Researcher: The target is a minor capsid protein from Enterococcus: MLVDSVAITLVGPPDKWGKQTELSTLTLNNVRFDVATTSNSSGRNSNINRTSTLFIYPKYCNVVVDDSWLDAKVVHNGHEYTVQSYETLLHPFNRQVFCYEIGVI

The starting binder is a nanobody, numbered sequentially along its chain: QVQLVETGGGLVQAGGSLRLSCAASGNVFGILLMGWYRQAPGKQRELVAAITRRGVTGYADSVQGRFTISRDNAKNAVYLQMNSLTPEDTAVYFCNAFRLNAYNGGIYYDYWGQGTQVTVSS

Folding the sequences together gives this model.
Amino acid sequence: MLVDSVAITLVGPPDKWGKQTELSTLTLNNVRFDVATTSNSSGRNSNINRTSTLFIYPKYCNVVVDDSWLDAKVVHNGHEYTVQSYETLLHPFNRQVFCYEIGVI
Amino acid sequence: QVQLVETGGGLVQAGGSLRLSCAASGNVFGILLMGWYRQAPGKQRELVAAITRRGVTGYADSVQGRFTISRDNAKNAVYLQMNSLTPEDTAVYFCNAFRLNAYNGGIYYDYWGQGTQVTVSS
């Protein structure tokens, strides 16, 4: 279900003090945001997944995701996340991108 | 920026098999798709098989069921197992890598190997 909305804010390069300035914010509608689950841990086989996943389907949310999205700030339901990674999913024969999977923490 | 090196071509009798290998080097981060194309004399280069980073494959109809593409992401390599070869498979086979050029709306590039000859005799 593509029922979520998020705000994403790119950040500029750090200044001489190491601070980054927020640039612009986009509202992305018709996306799916899967909040990270804390897996049950026995202390020896911890599989803690702290990464939430933002799914964008270009057909319903017309954007192109690339490396300029790394370190972007994502806000979902009042919680802030930072983009750590993304993966581009495409059909191998016609190369059509159908989904971006974006890891945020 | 990406270099592709093919091996495994050669001469084989009809009904035989060959396995092609292609290793990618250089700036391999961002390769989304690898594959094999072929070009016979007097014909246009055609897609034979492609495989995504997650292992999703696609094949031309003419090779479906006879050829198998596989990928080793740790080695940045792709392989084409070609079985039940016929003279119509005779061509130069080219390795291809489809890479995202990061930044400013994303620009995609194709990188090509030099090609390896496959010849299937009757």
């Amino acid at each position: 279900m593509l029922v979520d909305s998020v705000a994403i804010t790119l950040v500029g390069p750090p200044d001489k003090w190491g601070k980054q300035t927020e640039l612009s914010t986009l509202t992305l509608n018709n996306v799916r945001f899967d909040v990270a689950t804390t897996s049950n841990s026995s202390g020896r086989n911890s599989n803690i997944n702290r990464t939430s996943t933002l799914f964008i389907y270009p057909k319903y949310c017309n954007v192109v995701v690339d490396d300029s999205w790394l370190d972007a700030k994502v806000v979902h339901n009042g919680h802030e996340y930072t983009v750590q990674s993304y993966e581009t999913l495409l059909h191998p024969f016609n190369r059509q991108v159908f989904c971006y999977e974006i890891g945020v923490i | 920026q990406v270099q592709l090196v093919e091996t495994g071509g050669g001469l084989v009798q009809a009904g035989g098999s060959l396995r092609l290998s292609c290793a990618a080097s250089g700036n391999v981060f961002g390769i989304l798709l690898m594959g094999w194309y072929r070009q016979a004399p007097g014909k246009q280069r055609e897609l034979v098989a492609a495989i995504t980073r997650r292992g999703v494959t696609g094949y031309a109809d003419s090779v479906q069921g006879r050829f198998t593409i596989s990928r080793d992401n740790a080695k940045n390599a792709v392989y084409l197992q070609m079985n039940s070869l016929t003279p119509e498979d005779t061509a130069v086979y080219f390795c291809n890598a489809f890479r995202l050029n990061a930044y400013n709306g994303g620009i995609y590039y194709d990188y090509w190997g030099q090609g390896t000859q496959v010849t299937v005799s009757s």

Modeller: Every structure and outcome here comes from computed predictions rather than measurements.

Researcher: What would you expect from a first trial with L32Q, L100Y, G106R and Y108E in the binder?

Modeller: Expect much weaker binding, with no reliable docked arrangement. Before the substitutions, L32 in CDR1 rests on target T88, and L100 in CDR3 on target D66, while G106 and Y108 only graze the target. Making position 32 polar may cost packing, but no single change can be blamed.

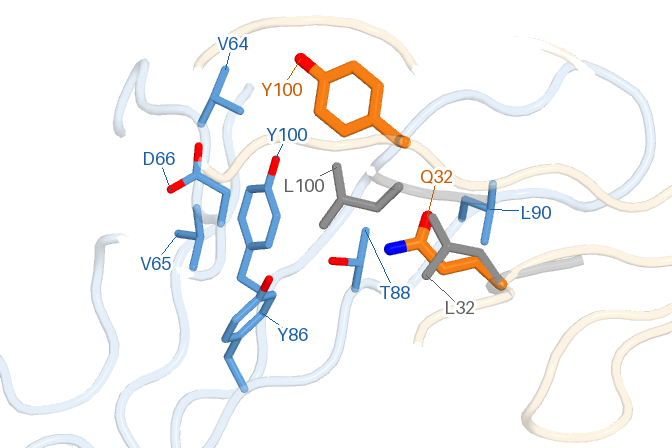
L100Y and L32Q overlaid on the parent pose near target D66 and T88, with old side chains gray, new ones orange and target residues blue. Throughout, dashed lines are the polar contacts of just the one model drawn; the discussion ignores those that don't recur across predictions.

Researcher: Characterise the outcome of T52S, R54N, A102S and G105P.

Modeller: Severely impaired binding is predicted, without a dependable pose. In CDR2, T52 lies against target P92, and R54 forms salt bridges to target E87 and E101, which neutral asparagine cannot keep. In CDR3, A102 touches target D67 and G105's backbone hydrogen-bonds to target D66.

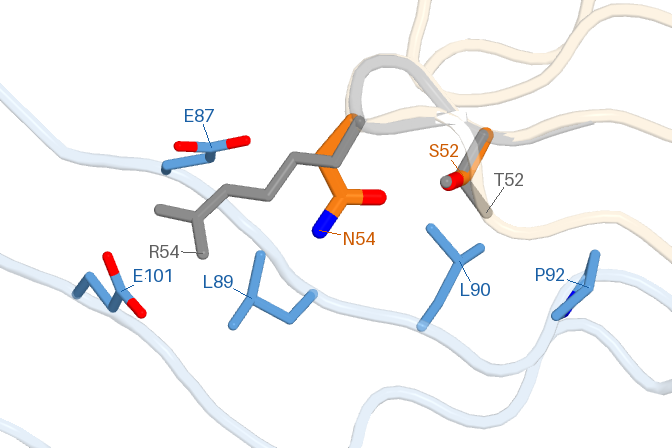
R54N and T52S on the parent pose, near target E87, P92 and E101.

Researcher: Compare G105P alone with the parent sequence, our best so far. Which binds more tightly?

Modeller: The parent is predicted to, by far; the variant cannot be placed convincingly. Proline lacks an amide hydrogen and restricts the backbone, so it may disrupt the hydrogen bond to target D66 in this version of the loop.

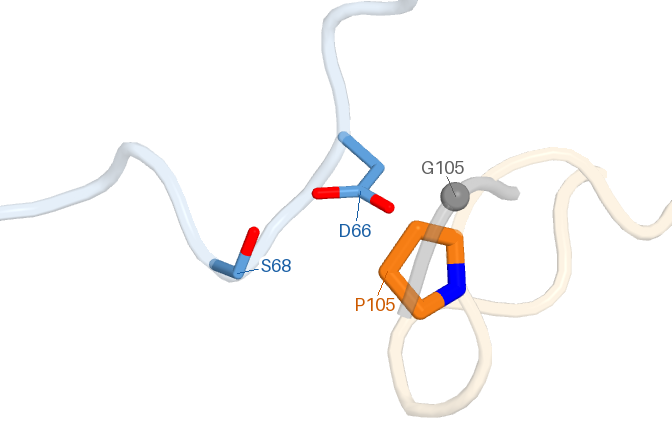
G105P on the parent pose, beside target D66 and S68.

Researcher: What would you expect from T52A, Y59H, A102M and G106N?

Modeller: Probably far weaker binding, with no settled pose. Alanine offers target P92 less surface than T52 does, and methionine adds bulk beside target D67. Y59 only brushes target F93, and G106 is similarly peripheral. Their effects cannot be separated.

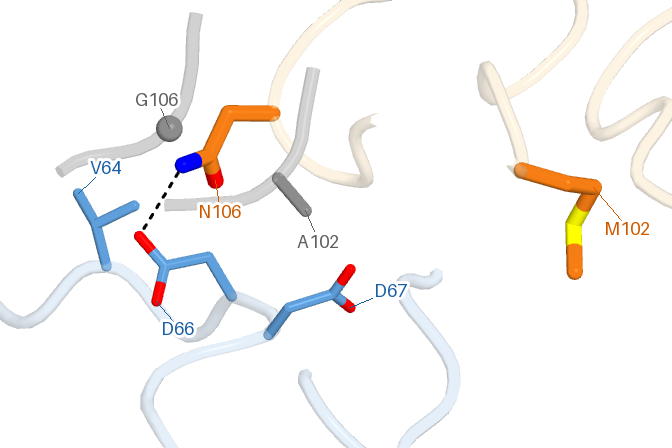
G106N and A102M near target V64, D66 and D67.

Researcher: How do L33Y, G58W and G105I fare?

Modeller: Modelled binding is badly impaired, and the docking becomes uncertain. L33 fits against target P92 and R95, G58 skims target P92 and F93, and G105 bonds to target D66. Every replacement is larger, so crowding is plausible.

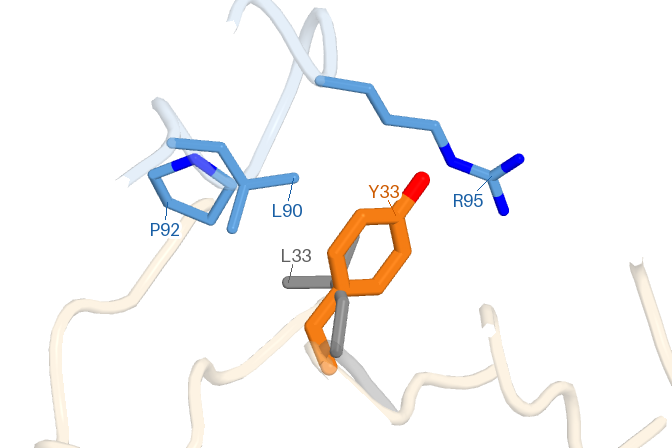
L33Y on the parent pose, among target L90, P92 and R95.

Researcher: Which binds more tightly, the parent or a variant with V28I, R54P, G106S and Y108T?

Modeller: The variant is predicted to, and it becomes the parent sequence. P54 still touches target E87 but gives up arginine's salt bridges and its contact with target L89. The neighbouring binder R53 now pairs with E87 instead. Binder A102 gains a backbone-to-backbone hydrogen bond with target D67, while L100 leaves target D66.

I28, S106 and T108 make no lasting contact. The loops may be settling into a better fit, though no substitution can be credited alone.

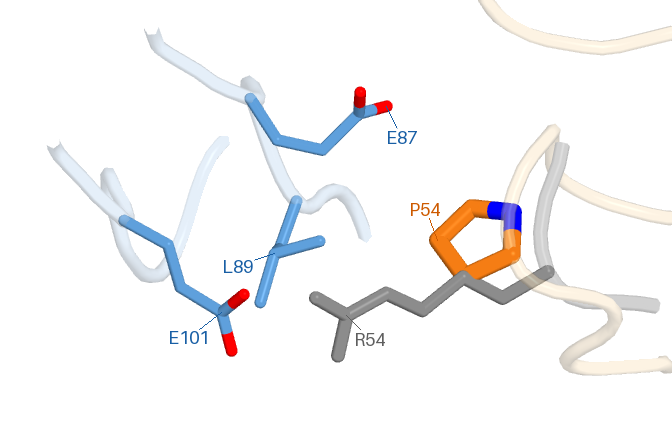
R54P beside target E87, L89 and E101.

Researcher: What would you expect from T52Y, R53S, A102G and D110S?

Modeller: Much weaker binding is likely, with no credible pose. The serines remove the salt bridges from R53 to target E87 and from D110, in CDR3, to target R95. Tyrosine may also crowd target P92, and glycine may loosen the backbone at target D67.

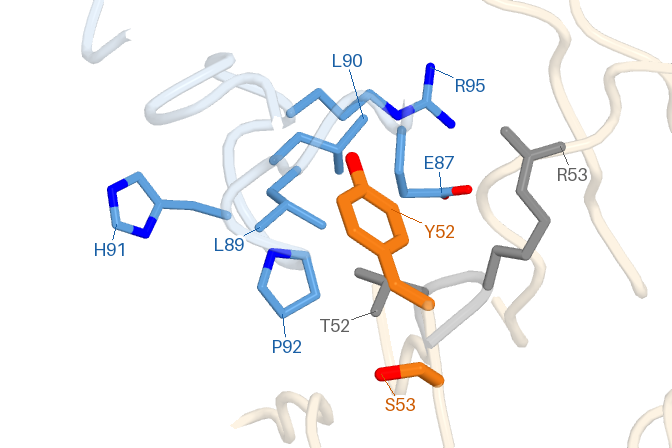
T52Y and R53S on the parent pose, near target E87 and P92.

Researcher: Characterise a trial of D110G alone.

Modeller: Predicted binding is heavily impaired, and no clear pose remains. Glycine has no carboxylate to pair with target R95. That suggests the salt bridge is an anchor, although added loop flexibility could contribute.

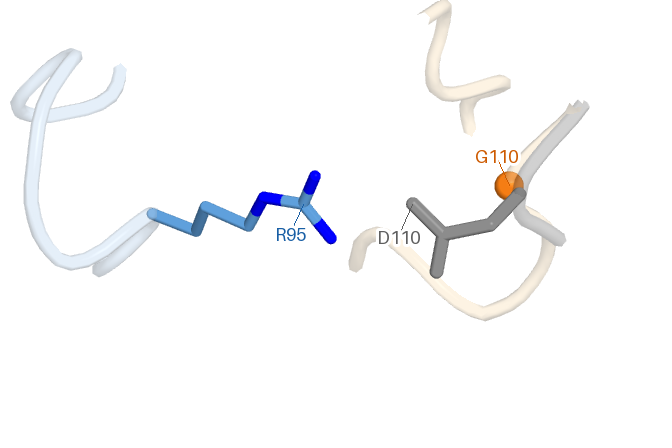
D110G on the parent pose, opposite target R95.

Researcher: How does a variant with V56I, G58N, Y59W and Y103H compare with the parent?

Modeller: The parent is predicted to bind far more tightly; the variant finds no trustworthy placement. V56, G58 and Y59 line the target's P92–F93 loop, where larger side chains may not fit. Histidine also shrinks the ring that Y103 lays against target D67 and S68.

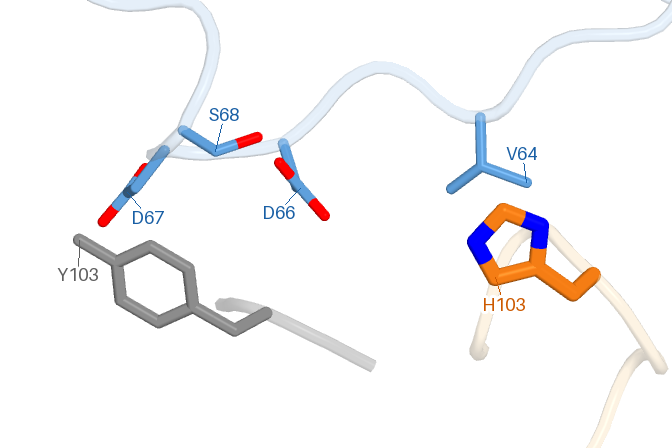
Y103H on the parent pose, near target D66, D67 and S68.

Researcher: What would you expect from T52V?

Modeller: Expect far weaker binding and no reliable pose. Valine has nearly threonine's shape, so the packing against target P92 does not explain this. Perhaps the hydroxyl helps organise CDR2.

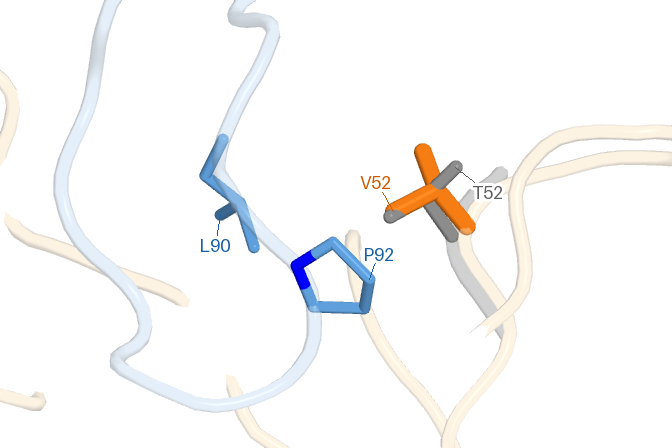
T52V on the parent pose, beside target L90 and P92.

Researcher: Characterise the outcome of F29S, A102K and G105P.

Modeller: Improved binding is predicted, and all three are carried forward. P105 rests against target V64 and D66, K102 keeps alanine's packing and backbone bond with target D67, and binder P54 reaches target L89. Position 29 stays out of contact. Lysine may suit this acidic patch, but it shows no salt bridge.

G105P alone was very damaging in the starting design. In the parent for this trial, however, G105 no longer has a stable contact, so proline may have less to disrupt.

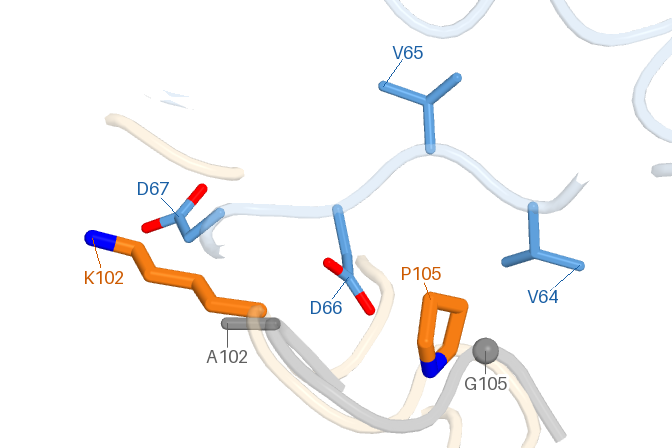
A102K and G105P beside target V64, D66 and D67.

Researcher: Which binds more tightly, this parent or one with A50T, R53N and Y59V?

Modeller: The parent, in the prediction. Where A50 packs against target P92, T50 hydrogen-bonds to its backbone, and V59 grazes target F93 as tyrosine does. But N53 loses the salt bridge to target E87, and binder L33 slips off target R95. Those losses plausibly outweigh the new bond.

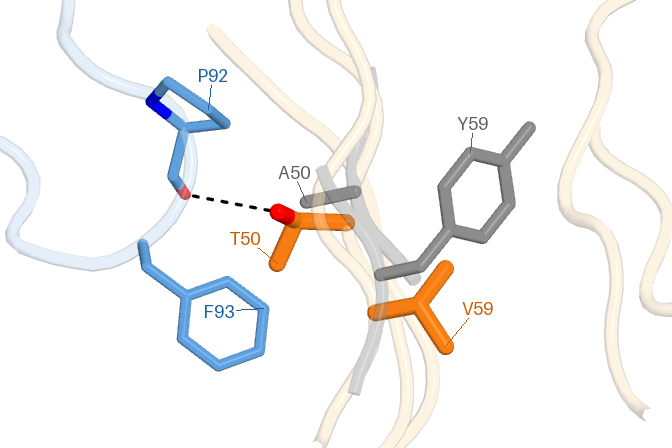
A50T and Y59V near target P92 and F93.

Researcher: What would you expect from L32A?

Modeller: Expect much weaker binding. L32 now spans target T88 and L90, whereas alanine reaches only L90. Binder L100 picks up T88, apparently without compensating. This strand seems to need a sizeable nonpolar partner.

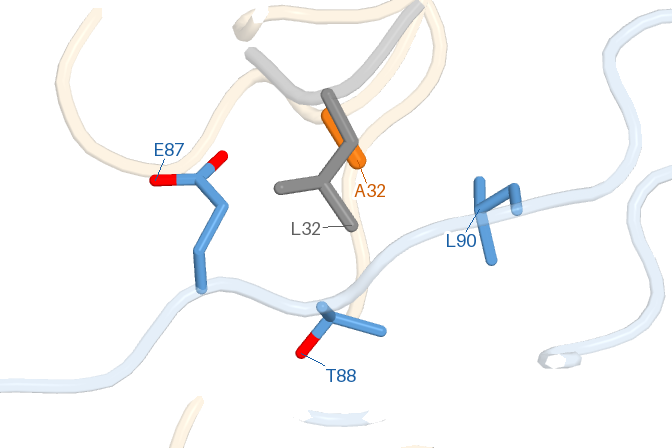
L32A beside target E87, T88 and L90.

Researcher: How do L32N, L33E and P105K fare?

Modeller: Computed binding is severely impaired, with no convincing pose. Polar or charged groups replace the leucines covering target T88, L90, P92 and R95, and the proline against target V64 and D66. Glutamate and lysine could meet opposite charges nearby, but the lost nonpolar packing probably matters more.

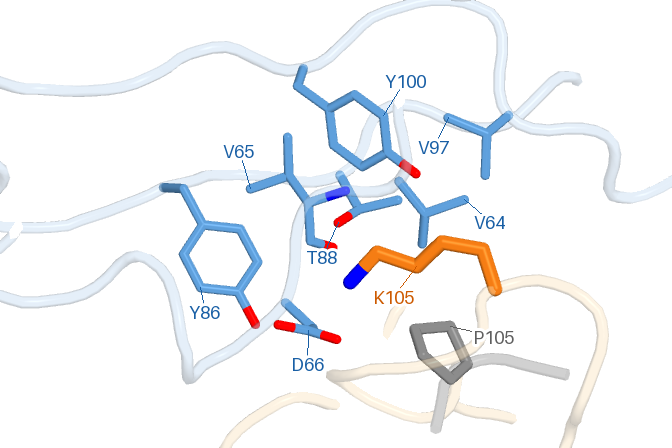
P105K on the parent pose, near target V64 and D66.

Researcher: Does F98K or the parent bind more tightly?

Modeller: The parent is predicted to, by a wide margin; the variant's position is unresolved. F98, in CDR3, lies against target L90 and R95. Lysine removes that aromatic surface and brings a positive charge near the arginine, both likely unfavourable.

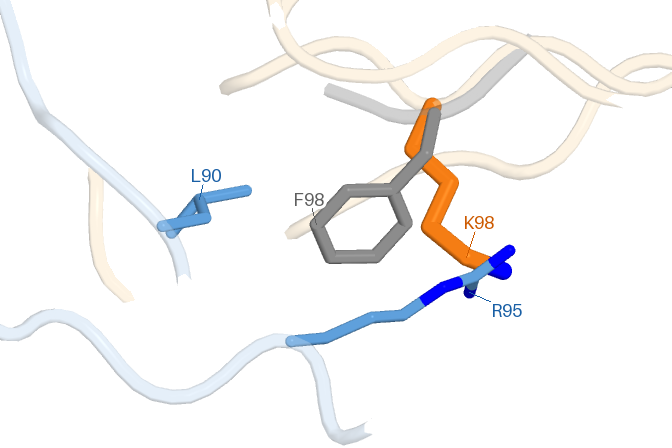
F98K on the parent pose, near target L90 and R95.

Researcher: What would you expect from T52V, G58N and D110E?

Modeller: Probably far weaker binding, without a dependable pose. Glutamate keeps the charge that pairs with target R95 but is longer, and asparagine adds bulk near target P92 and F93. T52V was already very damaging alone, so this says little about the other two.

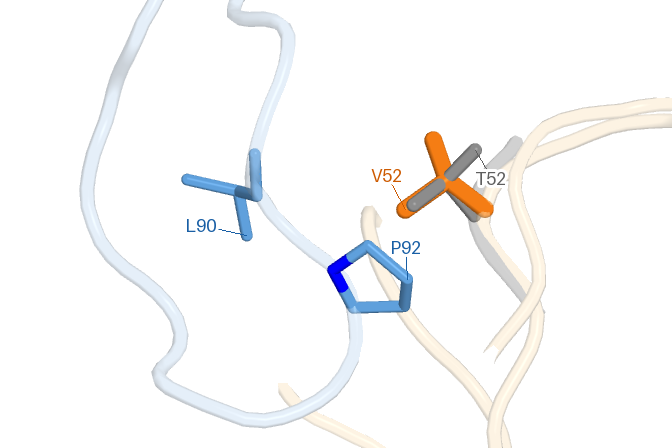
T52V on the parent pose, next to target L90 and P92.

Researcher: Characterise the outcome of Y103I.

Modeller: Impaired binding is predicted. Y103 packs against target D67, while isoleucine merely brushes target D66. A long, flat ring seems to suit this polar surface better than a branched aliphatic group.

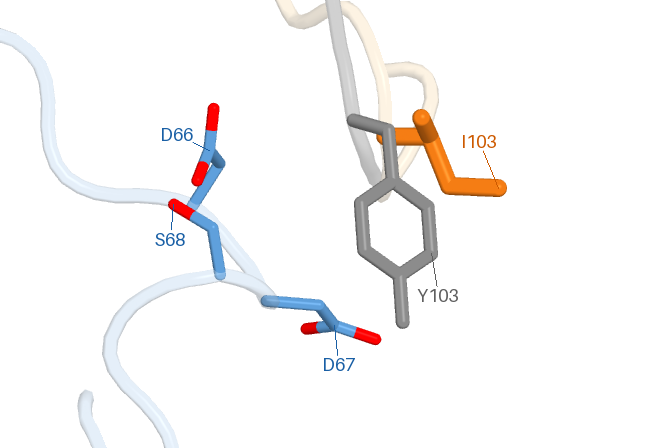
Y103I near target D66, D67 and S68.

Researcher: Compare a variant carrying Y59I, K102M and D110H with the parent.

Modeller: The parent is predicted to be much tighter, and the variant has no clear placement. Position 59 is marginal, and methionine removes a positive charge beside target D67. Histidine cannot replace D110's negative charge opposite target R95, a likely cause given the D110G result.

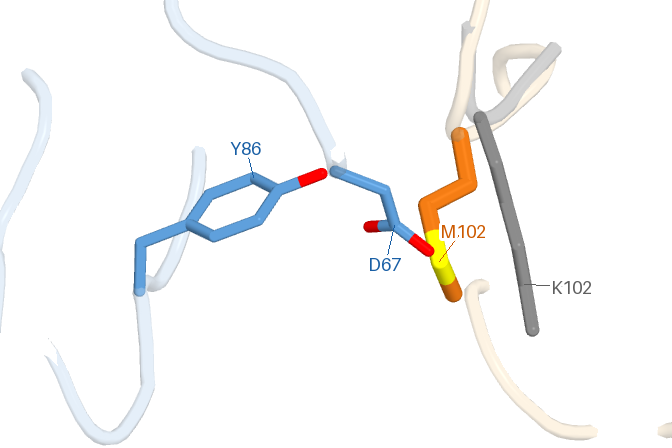
K102M on the parent pose, near target D67 and Y86.

Researcher: What would you expect from N101G?

Modeller: Expect stronger binding, so this substitution is kept. Neither residue holds a contact with the target, so contacts do not explain the gain. Glycine may let CDR3 turn more comfortably just before K102 and Y103.

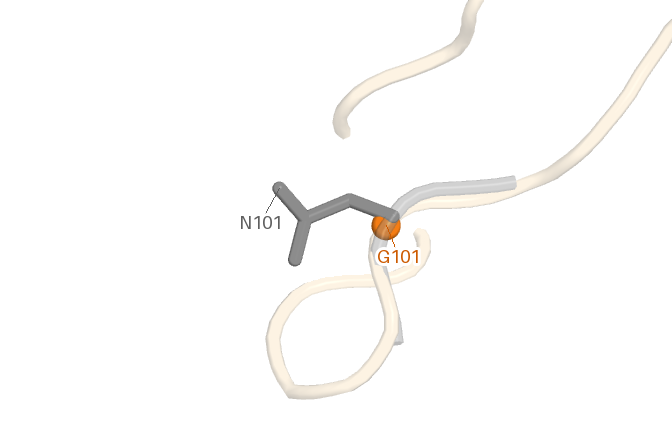
N101G, with no target residue close enough to be drawn.

Researcher: Which design is best overall?

Modeller: The one carrying V28I, F29S, R54P, N101G, A102K, G105P, G106S and Y108T. It is predicted to bind far better than the start, with moderate confidence in its interface.

Its sequence is: QVQLVETGGGLVQAGGSLRLSCAASGNISGILLMGWYRQAPGKQRELVAAITRPGVTGYADSVQGRFTISRDNAKNAVYLQMNSLTPEDTAVYFCNAFRLGKYNPSITYDYWGQGTQVTVSS

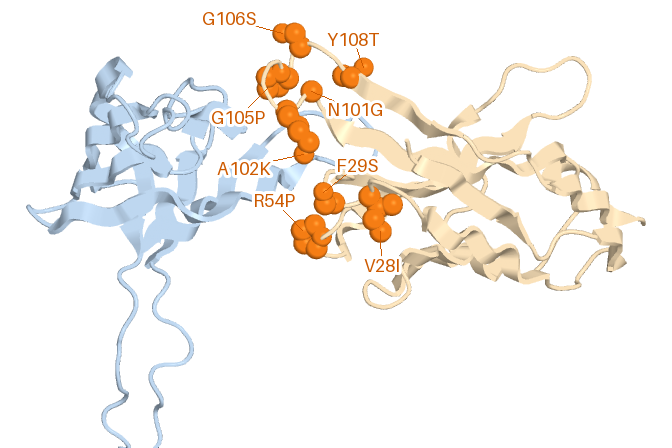
The whole final complex, with the target pale blue, the binder pale orange and side chains differing from the start as orange spheres.

Researcher: What does this target want from a binder?

Modeller: The predictions favor nonpolar cover along the target's T88–F93 stretch, from binder L32, L33, F98 and framework L47, with compact A50, T52 and V56 around target P92. They favor surrounding target R95 with an acid at binder position 110 and hydrogen bonds from Y37 and N96. Target E87 appears to want a positive partner, here R53.

At target V64–S68, they favor a backbone bond from binder position 102, an aromatic ring at 103 and a glycine at 101. Proline fits at 105, but only in the remodelled loop.

They argue against shrinking L32, putting a positive charge at 98, removing the acid at 110 or replacing T52, even with valine. Bulk near target P92 and F93 also looks risky, though that evidence comes only from combined substitutions.